# Side-chain replacements in a minibinder against a bacterial lipocalin-like protein

A tyrosine stood out in the site on this target, a bacterial lipocalin-like domain-containing protein. Projecting from a strand, it hydrogen-bonded to the third helix of a 63-residue minibinder and also met the binder's terminal phenylalanine.

Target sequence: MRVSTLRRSFLGMWLPLLFTPTLGGSAQAASDARITGLWKLVSYEVEVRSTGKTIPVMGAHPAGFAYFTPEGRVFFNLTGEDRKPAVSDKERAALLDTMVSYTGRFTVTGNQWTAKLDAAWNPAWVGTEQTRSFEINGARLRVLTPWRVMPNWAEEGETRSIVTFERAADS

Starting binder: MKSEEIPEKAIELLMKNKEKNLSLGEVVKMFKKKYGIKSEEDEIHLWGFLHLHWQNHVFLEPF

Predicted structure:
Amino acid sequence: MRVSTLRRSFLGMWLPLLFTPTLGGSAQAASDARITGLWKLVSYEVEVRSTGKTIPVMGAHPAGFAYFTPEGRVFFNLTGEDRKPAVSDKERAALLDTMVSYTGRFTVTGNQWTAKLDAAWNPAWVGTEQTRSFEINGARLRVLTPWRVMPNWAEEGETRSIVTFERAADS
Amino acid sequence: MKSEEIPEKAIELLMKNKEKNLSLGEVVKMFKKKYGIKSEEDEIHLWGFLHLHWQNHVFLEPF
Repeated sequence: MRVSTLRRSFLGMWLPLLFTPTLGGSAQAASDARITGLWKLVSYEVEVRSTGKTIPVMGAHPAGFAYFTPEGRVFFNLTGEDRKPAVSDKERAALLDTMVSYTGRFTVTGNQWTAKLDAAWNPAWVGTEQTRSFEINGARLRVLTPWRVMPNWAEEGETRSIVTFERAADS
Repeated sequence: MKSEEIPEKAIELLMKNKEKNLSLGEVVKMFKKKYGIKSEEDEIHLWGFLHLHWQNHVFLEPF
């Protein structure tokens, strides 16, 4: 009787399906396909709530990228305008001040991402948790901090940061 | 003064006054009085640099 032989191929089909693709894909479901990928920096601005004025704190032509991986990690490497190689310790300090560099694991809830930082140029940022709102319109990503009073901006009242990116094609 | 000198001069002024807990606006006023910034572009550059300096050395968040 040859009927039982055909039923073994059904059992064999179960083993390959359980073994192969599900582990990799489902572990990444918490990352957000909207924000995933490479983004080129367009601007970094501070907005004063009371006046609506914005200050391009990295100048008119900053440089850098944000990379949100499918695996749930974000990388920032951002630099301000008009940076030149330093030849003194003061110039090196000024170059360091005009950059933002960190990475962390992130998750998304609605239109907010939360990153727990585990590497940064500034060790004081390591172990902190950063929650930011984001808006995506076509190829543009805006990342916004909450409104808050920062001690050095206290005379201006509440401010927020607005960091604008555009999606990079092949970057 | 040249625009490229703004970061170094701003650091010097911040270091001289680090114990005073000055606001960015107060530091800008002191800087303008001492060095005479005349253009809007240079004033914006100063504000931006001071914010980034504060962020990198005082604030525990990157932006």

All structures were modeled, and their effects on binding are estimates that no experiment has checked. Each candidate was made from, and compared with, the parent sequence, meaning the best design up to that point.

## I11->K

Binder I11, in helix 1, rested on target A93 and A94. With lysine there, the complex was predicted to form far less readily. No reliable pose emerged, but a charge probably suited these small nonpolar residues poorly.

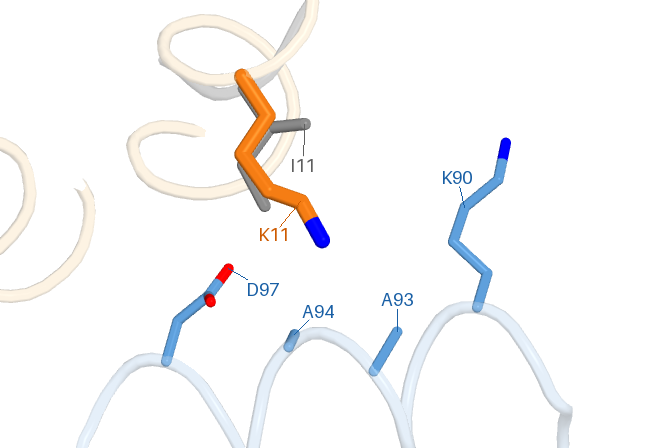
I11->K near target K90, A93, A94 and D97, with the old side chain gray, the new one orange and target residues blue. The close-ups each come from a single predicted structure, whose polar contacts are dashed; the text follows the consensus of the predictions, so the two can differ.

## E12->Q and P62->I

Binder E12, in helix 1, made a salt bridge with target K90, while P62, in the tail, lay against target Y102, L117, W125 and Q130. The pair was a predicted loss for binding, with the binder's placement uncertain. Losing either the charge pair or proline's rigidity could have been responsible.

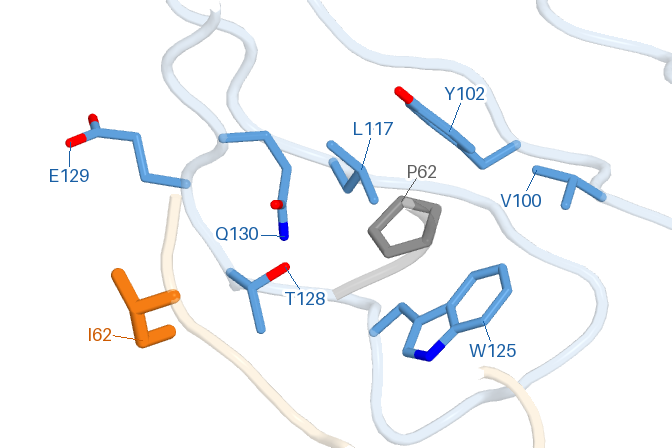
P62->I laid onto the parent pose, near target Y102, L117, W125 and Q130.

## L52->A and N56->Y

In helix 3, binder L52 touched target Y44, V57, M58 and T98. Binder N56 hydrogen-bonded to the target backbone at D97 and M99, beside W121 and W125. These replacements made for a much worse predicted binder, without a dependable pose. Alanine may have left a cavity, and tyrosine may have crowded a polar niche.

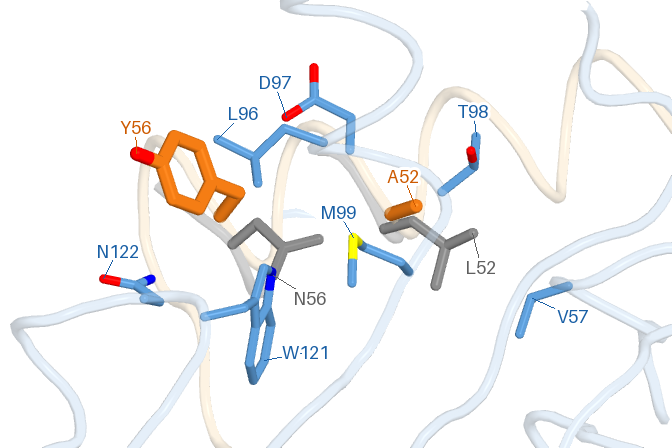
L52->A and N56->Y near target V57, D97, T98, M99 and W121.

## L60->S

Binder L60, in the tail, leaned on target A124. The model suggested that serine left affinity about where it was, and the parent sequence was kept. S60 only grazed target A124, W125, T128 and Q130, so the leucine contact had probably contributed little.

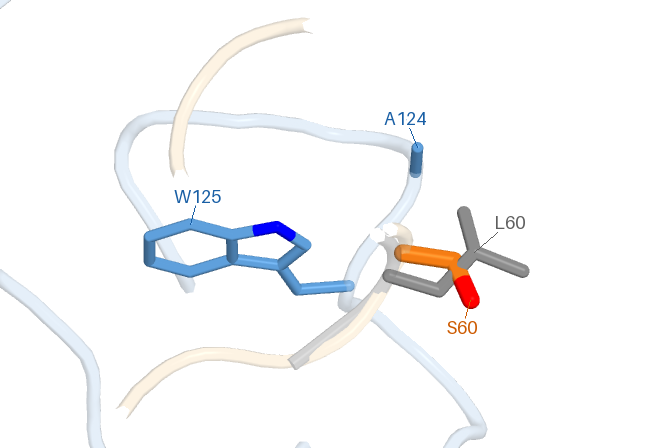
L60->S beside target A124 and W125.

## H51->F and N56->D

Binder H51, in helix 3, hydrogen-bonded to target Y44 and W153 amid V46, V57 and M150, while binder N56 bonded to the target backbone. In this variant, the predicted interaction was greatly weakened, and no convincing pose remained. Phenylalanine lacks histidine's polar nitrogens and aspartate cannot donate to backbone carbonyls, so either could have broken hydrogen bonds.

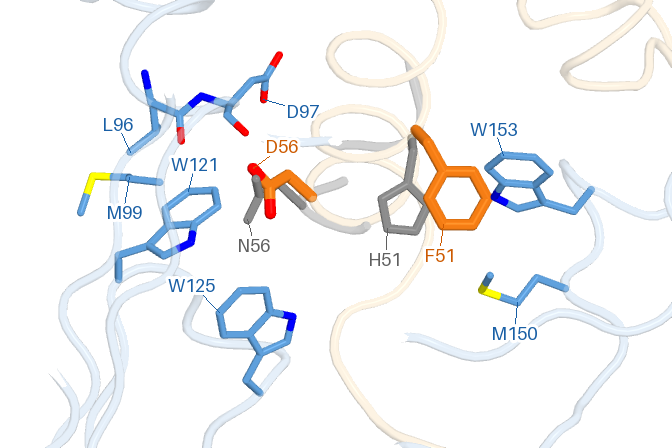
H51->F and N56->D laid onto the parent pose, near target D97, M99, M150 and W153.

## E8->K and F63->E

Binder E8, in helix 1, touched target K90, and the terminal F63 sat among target Y44, F76, V100, Y102 and V163. After both replacements, the complex was expected to form far less readily, and its geometry was unresolved. Burying a carboxylate in that hydrophobic pocket seemed costly, although repulsion from target K90 was also possible.

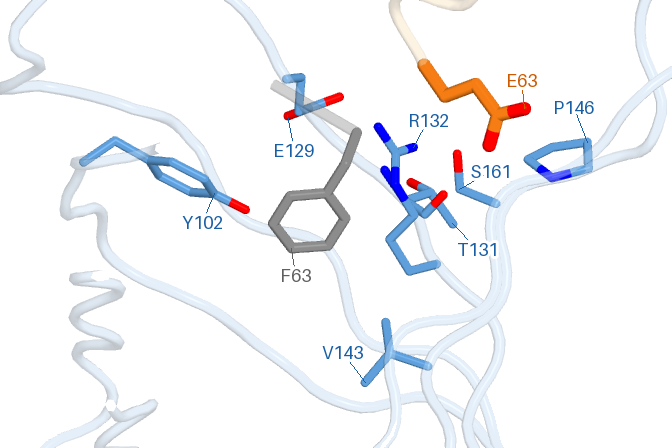
F63->E laid onto the parent pose, near target Y102, R132, V143 and S161.

## I11->Y and G25->R

Binder I11 covered target A93 and A94, while G25, in helix 2, scarcely reached target E155. Together the replacements made for a far better predicted binder, which became the parent sequence.

Y11 kept both alanine contacts. R25 lay along target E155, hydrogen-bonded to its backbone and formed a salt bridge with target E156. The backbone of binder L22 also gained a bond to target N152. Arginine's match to the acidic patch offered a plausible explanation, but neither replacement was tested alone.

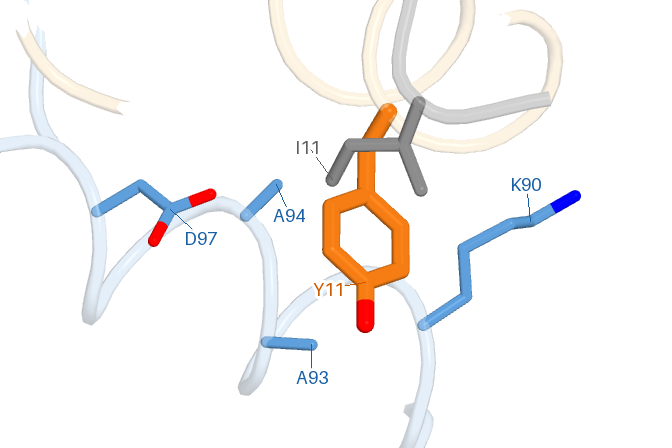
I11->Y near target K90, A93, A94 and D97.

## F63->Y

Binder F63 now contacted target Y44, F76, L78, V100, Y102, V143 and V163. Tyrosine was a large predicted loss for binding. Y63 lay against target P146 instead, and binder P62 lost target Y102 and W125. The pocket apparently could not accommodate the added hydroxyl.

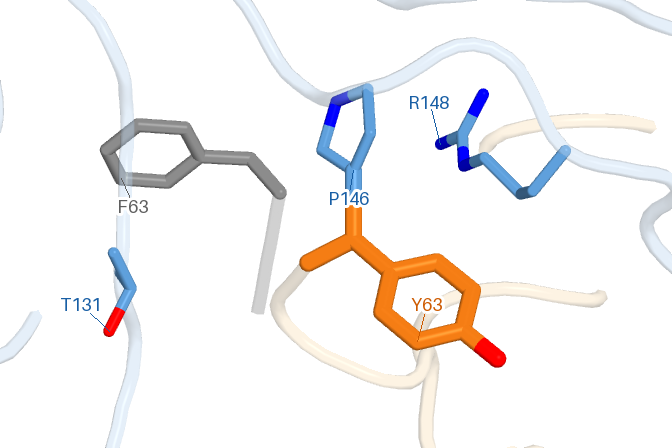
F63->Y, with the old binder laid onto the new pose, near target T131, P146 and R148.

## W47->I

Binder W47, in helix 3, touched target I55, W153 and E156. The model suggested that isoleucine left affinity higher than before, and it was carried forward. I47 retained target I55 and W153, while binder Y11 picked up target K90. A compact, beta-branched side chain may have fitted this surface better than the broad indole.

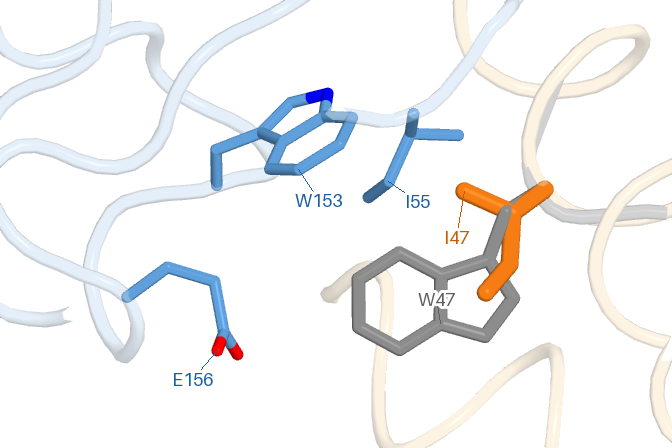
W47->I beside target I55, W153 and E156.

## H53->F and F59->M

Binder H53, in helix 3, hydrogen-bonded to target D97, and F59, in the tail, rested on target M150 and P151. In this variant, the modeled interaction was strengthened, so both replacements entered the parent sequence.

F53 hardly met target D97, and M59 kept only target M150. Those sparser contacts did not explain the gain. A small resettling might have, since binder H51 and L52 both regained contact with target Y44, and binder L24 reached target E156.

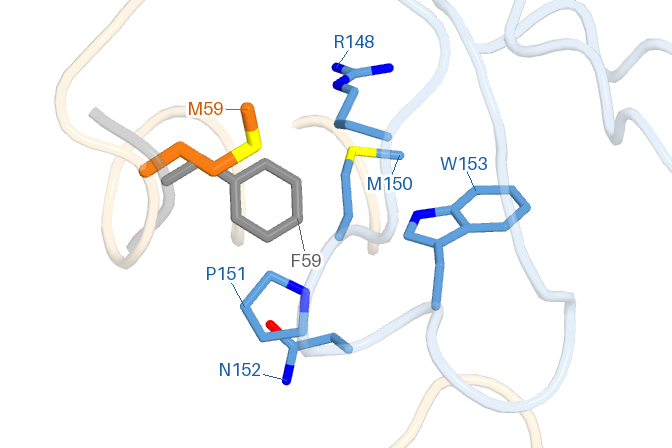
F59->M near target R148, M150, P151 and W153.

## Y11->M and H51->L

Binder Y11 lay on target A93 and A94, and binder H51 bonded to target Y44 and W153. With both replaced, the complex was predicted to form much less readily. M11 touched target A93 and D97. L51 kept histidine's nonpolar neighbors but lost its hydrogen bonds, a likely cost that could not be separated from the change at position 11.

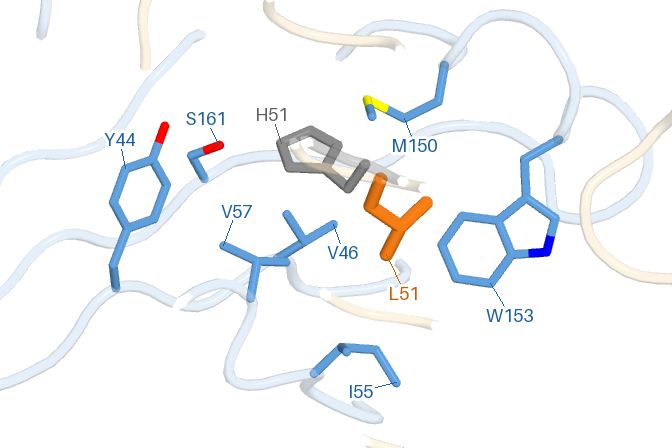
H51->L among target Y44, V46, V57, M150 and W153.

## E12->G and L22->F

Binder E12 paired with target K90, while L22, in a loop, bonded through its backbone to target N152. The combination was a computed loss for binding. F22 preserved the backbone bond, but G12 gave up the salt bridge. Glycine may also have loosened helix 1, though a cost from phenylalanine could not be excluded.

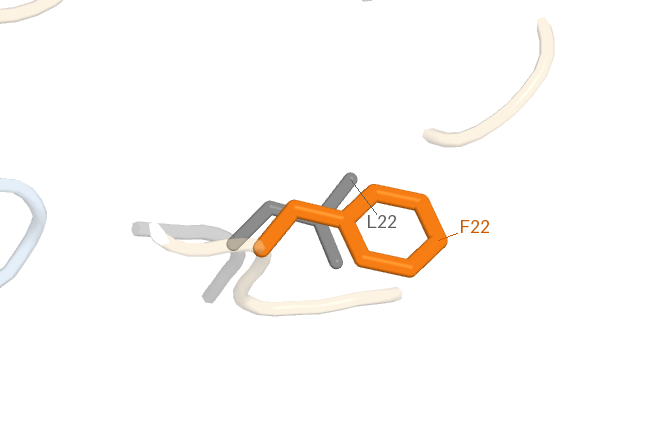
L22->F, with no target residue close enough to be drawn.

## E8->Y and E61->Y

Binder E8 touched target K90 and the like-charged E91, and E61, in the tail, formed a salt bridge with target R132. The tyrosines made for a worse predicted binder. Y8 settled against target E91 and A94, whereas Y61 merely brushed target W125, Q130 and R132. The lost salt bridge may have outweighed any relief from repulsion.

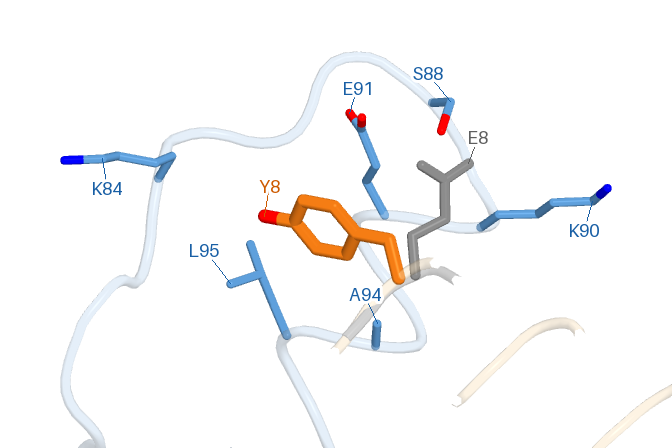
E8->Y near target K84, K90, E91 and A94.

## L22->T and G48->I

Binder L22 made its backbone bond to target N152, and G48, in helix 3, lay just within reach of target V57. The model suggested that these replacements left affinity far lower, and it gave no trustworthy pose. Isoleucine may have obstructed the helix's close approach, or threonine may have disturbed the loop.

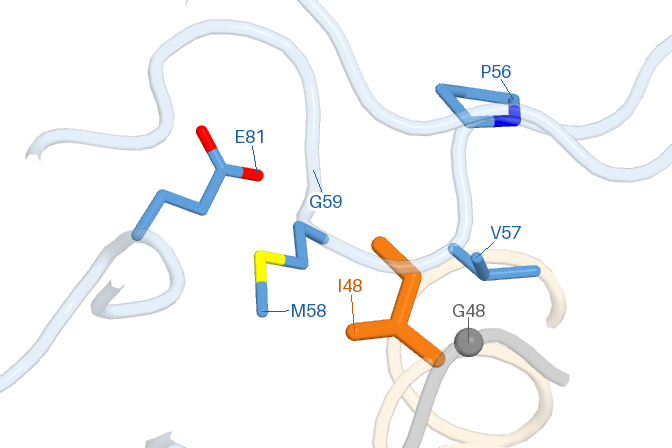
G48->I near target P56, V57, M58 and G59.

## I47->L

Binder I47 contacted target I55 and W153. In the leucine variant, the predicted interaction was weakened. L47 reached only target I55, and binder H51 lost its bond to target Y44. Because these side chains are isomers, shape probably mattered more than hydrophobicity alone.

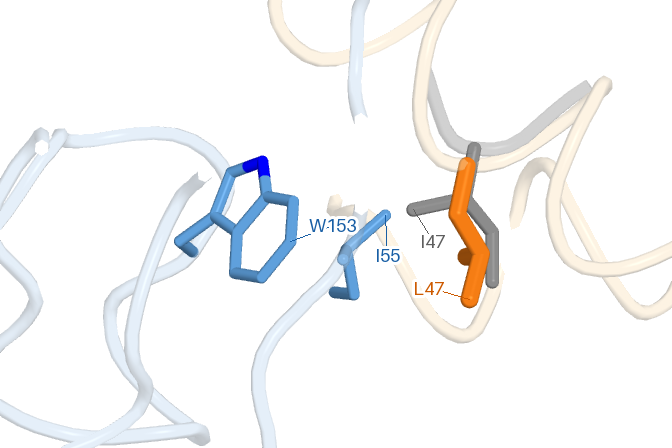
I47->L beside target I55 and W153.

## N56->F

Binder N56 bonded to the backbone of target D97, touched target W121 and used its own backbone to bond to target N122. With phenylalanine, the complex was expected to form far less readily. F56 pressed against target D97, V100, W121 and W125 without those bonds, and binder F63 lost backbone bonds to target R148 and S161. Extra packing apparently could not substitute for a small polar anchor.

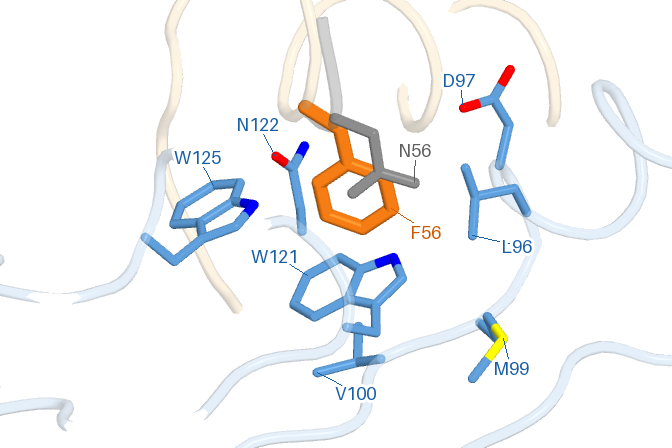
N56->F among target D97, V100, W121, N122 and W125.

## I11->Y, G25->R, W47->I, H53->F and F59->M together

The best design overall carried these replacements. It was predicted to bind far better than the start, with a confidently modeled interface.

Final binder: MKSEEIPEKAYELLMKNKEKNLSLREVVKMFKKKYGIKSEEDEIHLIGFLHLFWQNHVMLEPF

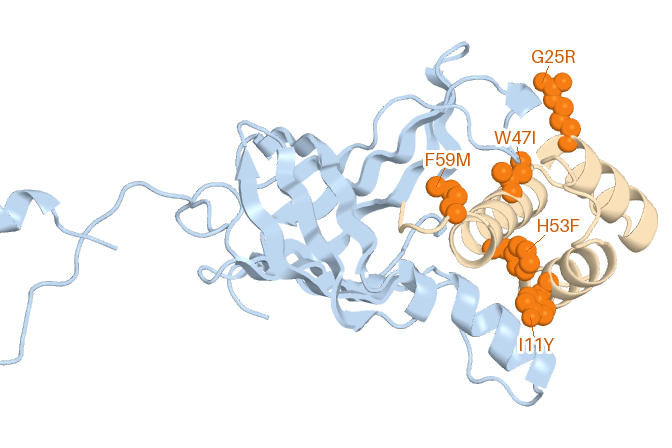
The whole final complex, with the target pale blue, the binder pale orange and side chains that differ from the start as orange spheres.

The predictions favored an interface carried by the binder's helix 3 and tail. Phenylalanine at 63 suited the hydrophobic pocket, asparagine at 56 the target backbone at D97, and isoleucine at 47 the surface of target I55 and W153. Single replacements supported each of these.

Paired replacements gave less certain support to histidine at binder position 51, leucine at 52, proline at 62 and glycine at 48. They also favored complementary charges, with binder R25, E12 and E61 facing target E156, K90 and R132, respectively. Binder Y11, F53 and M59 belonged to favored pairs, while position 60 tolerated serine.

The predictions argued against lysine at 11, a hydroxyl or charge at 63 and an aromatic ring at 56, and more tentatively against bulk at 48 or a purely nonpolar side chain at 51. Above all, they favored close hydrophobic fit that left the central hydrogen bonds intact.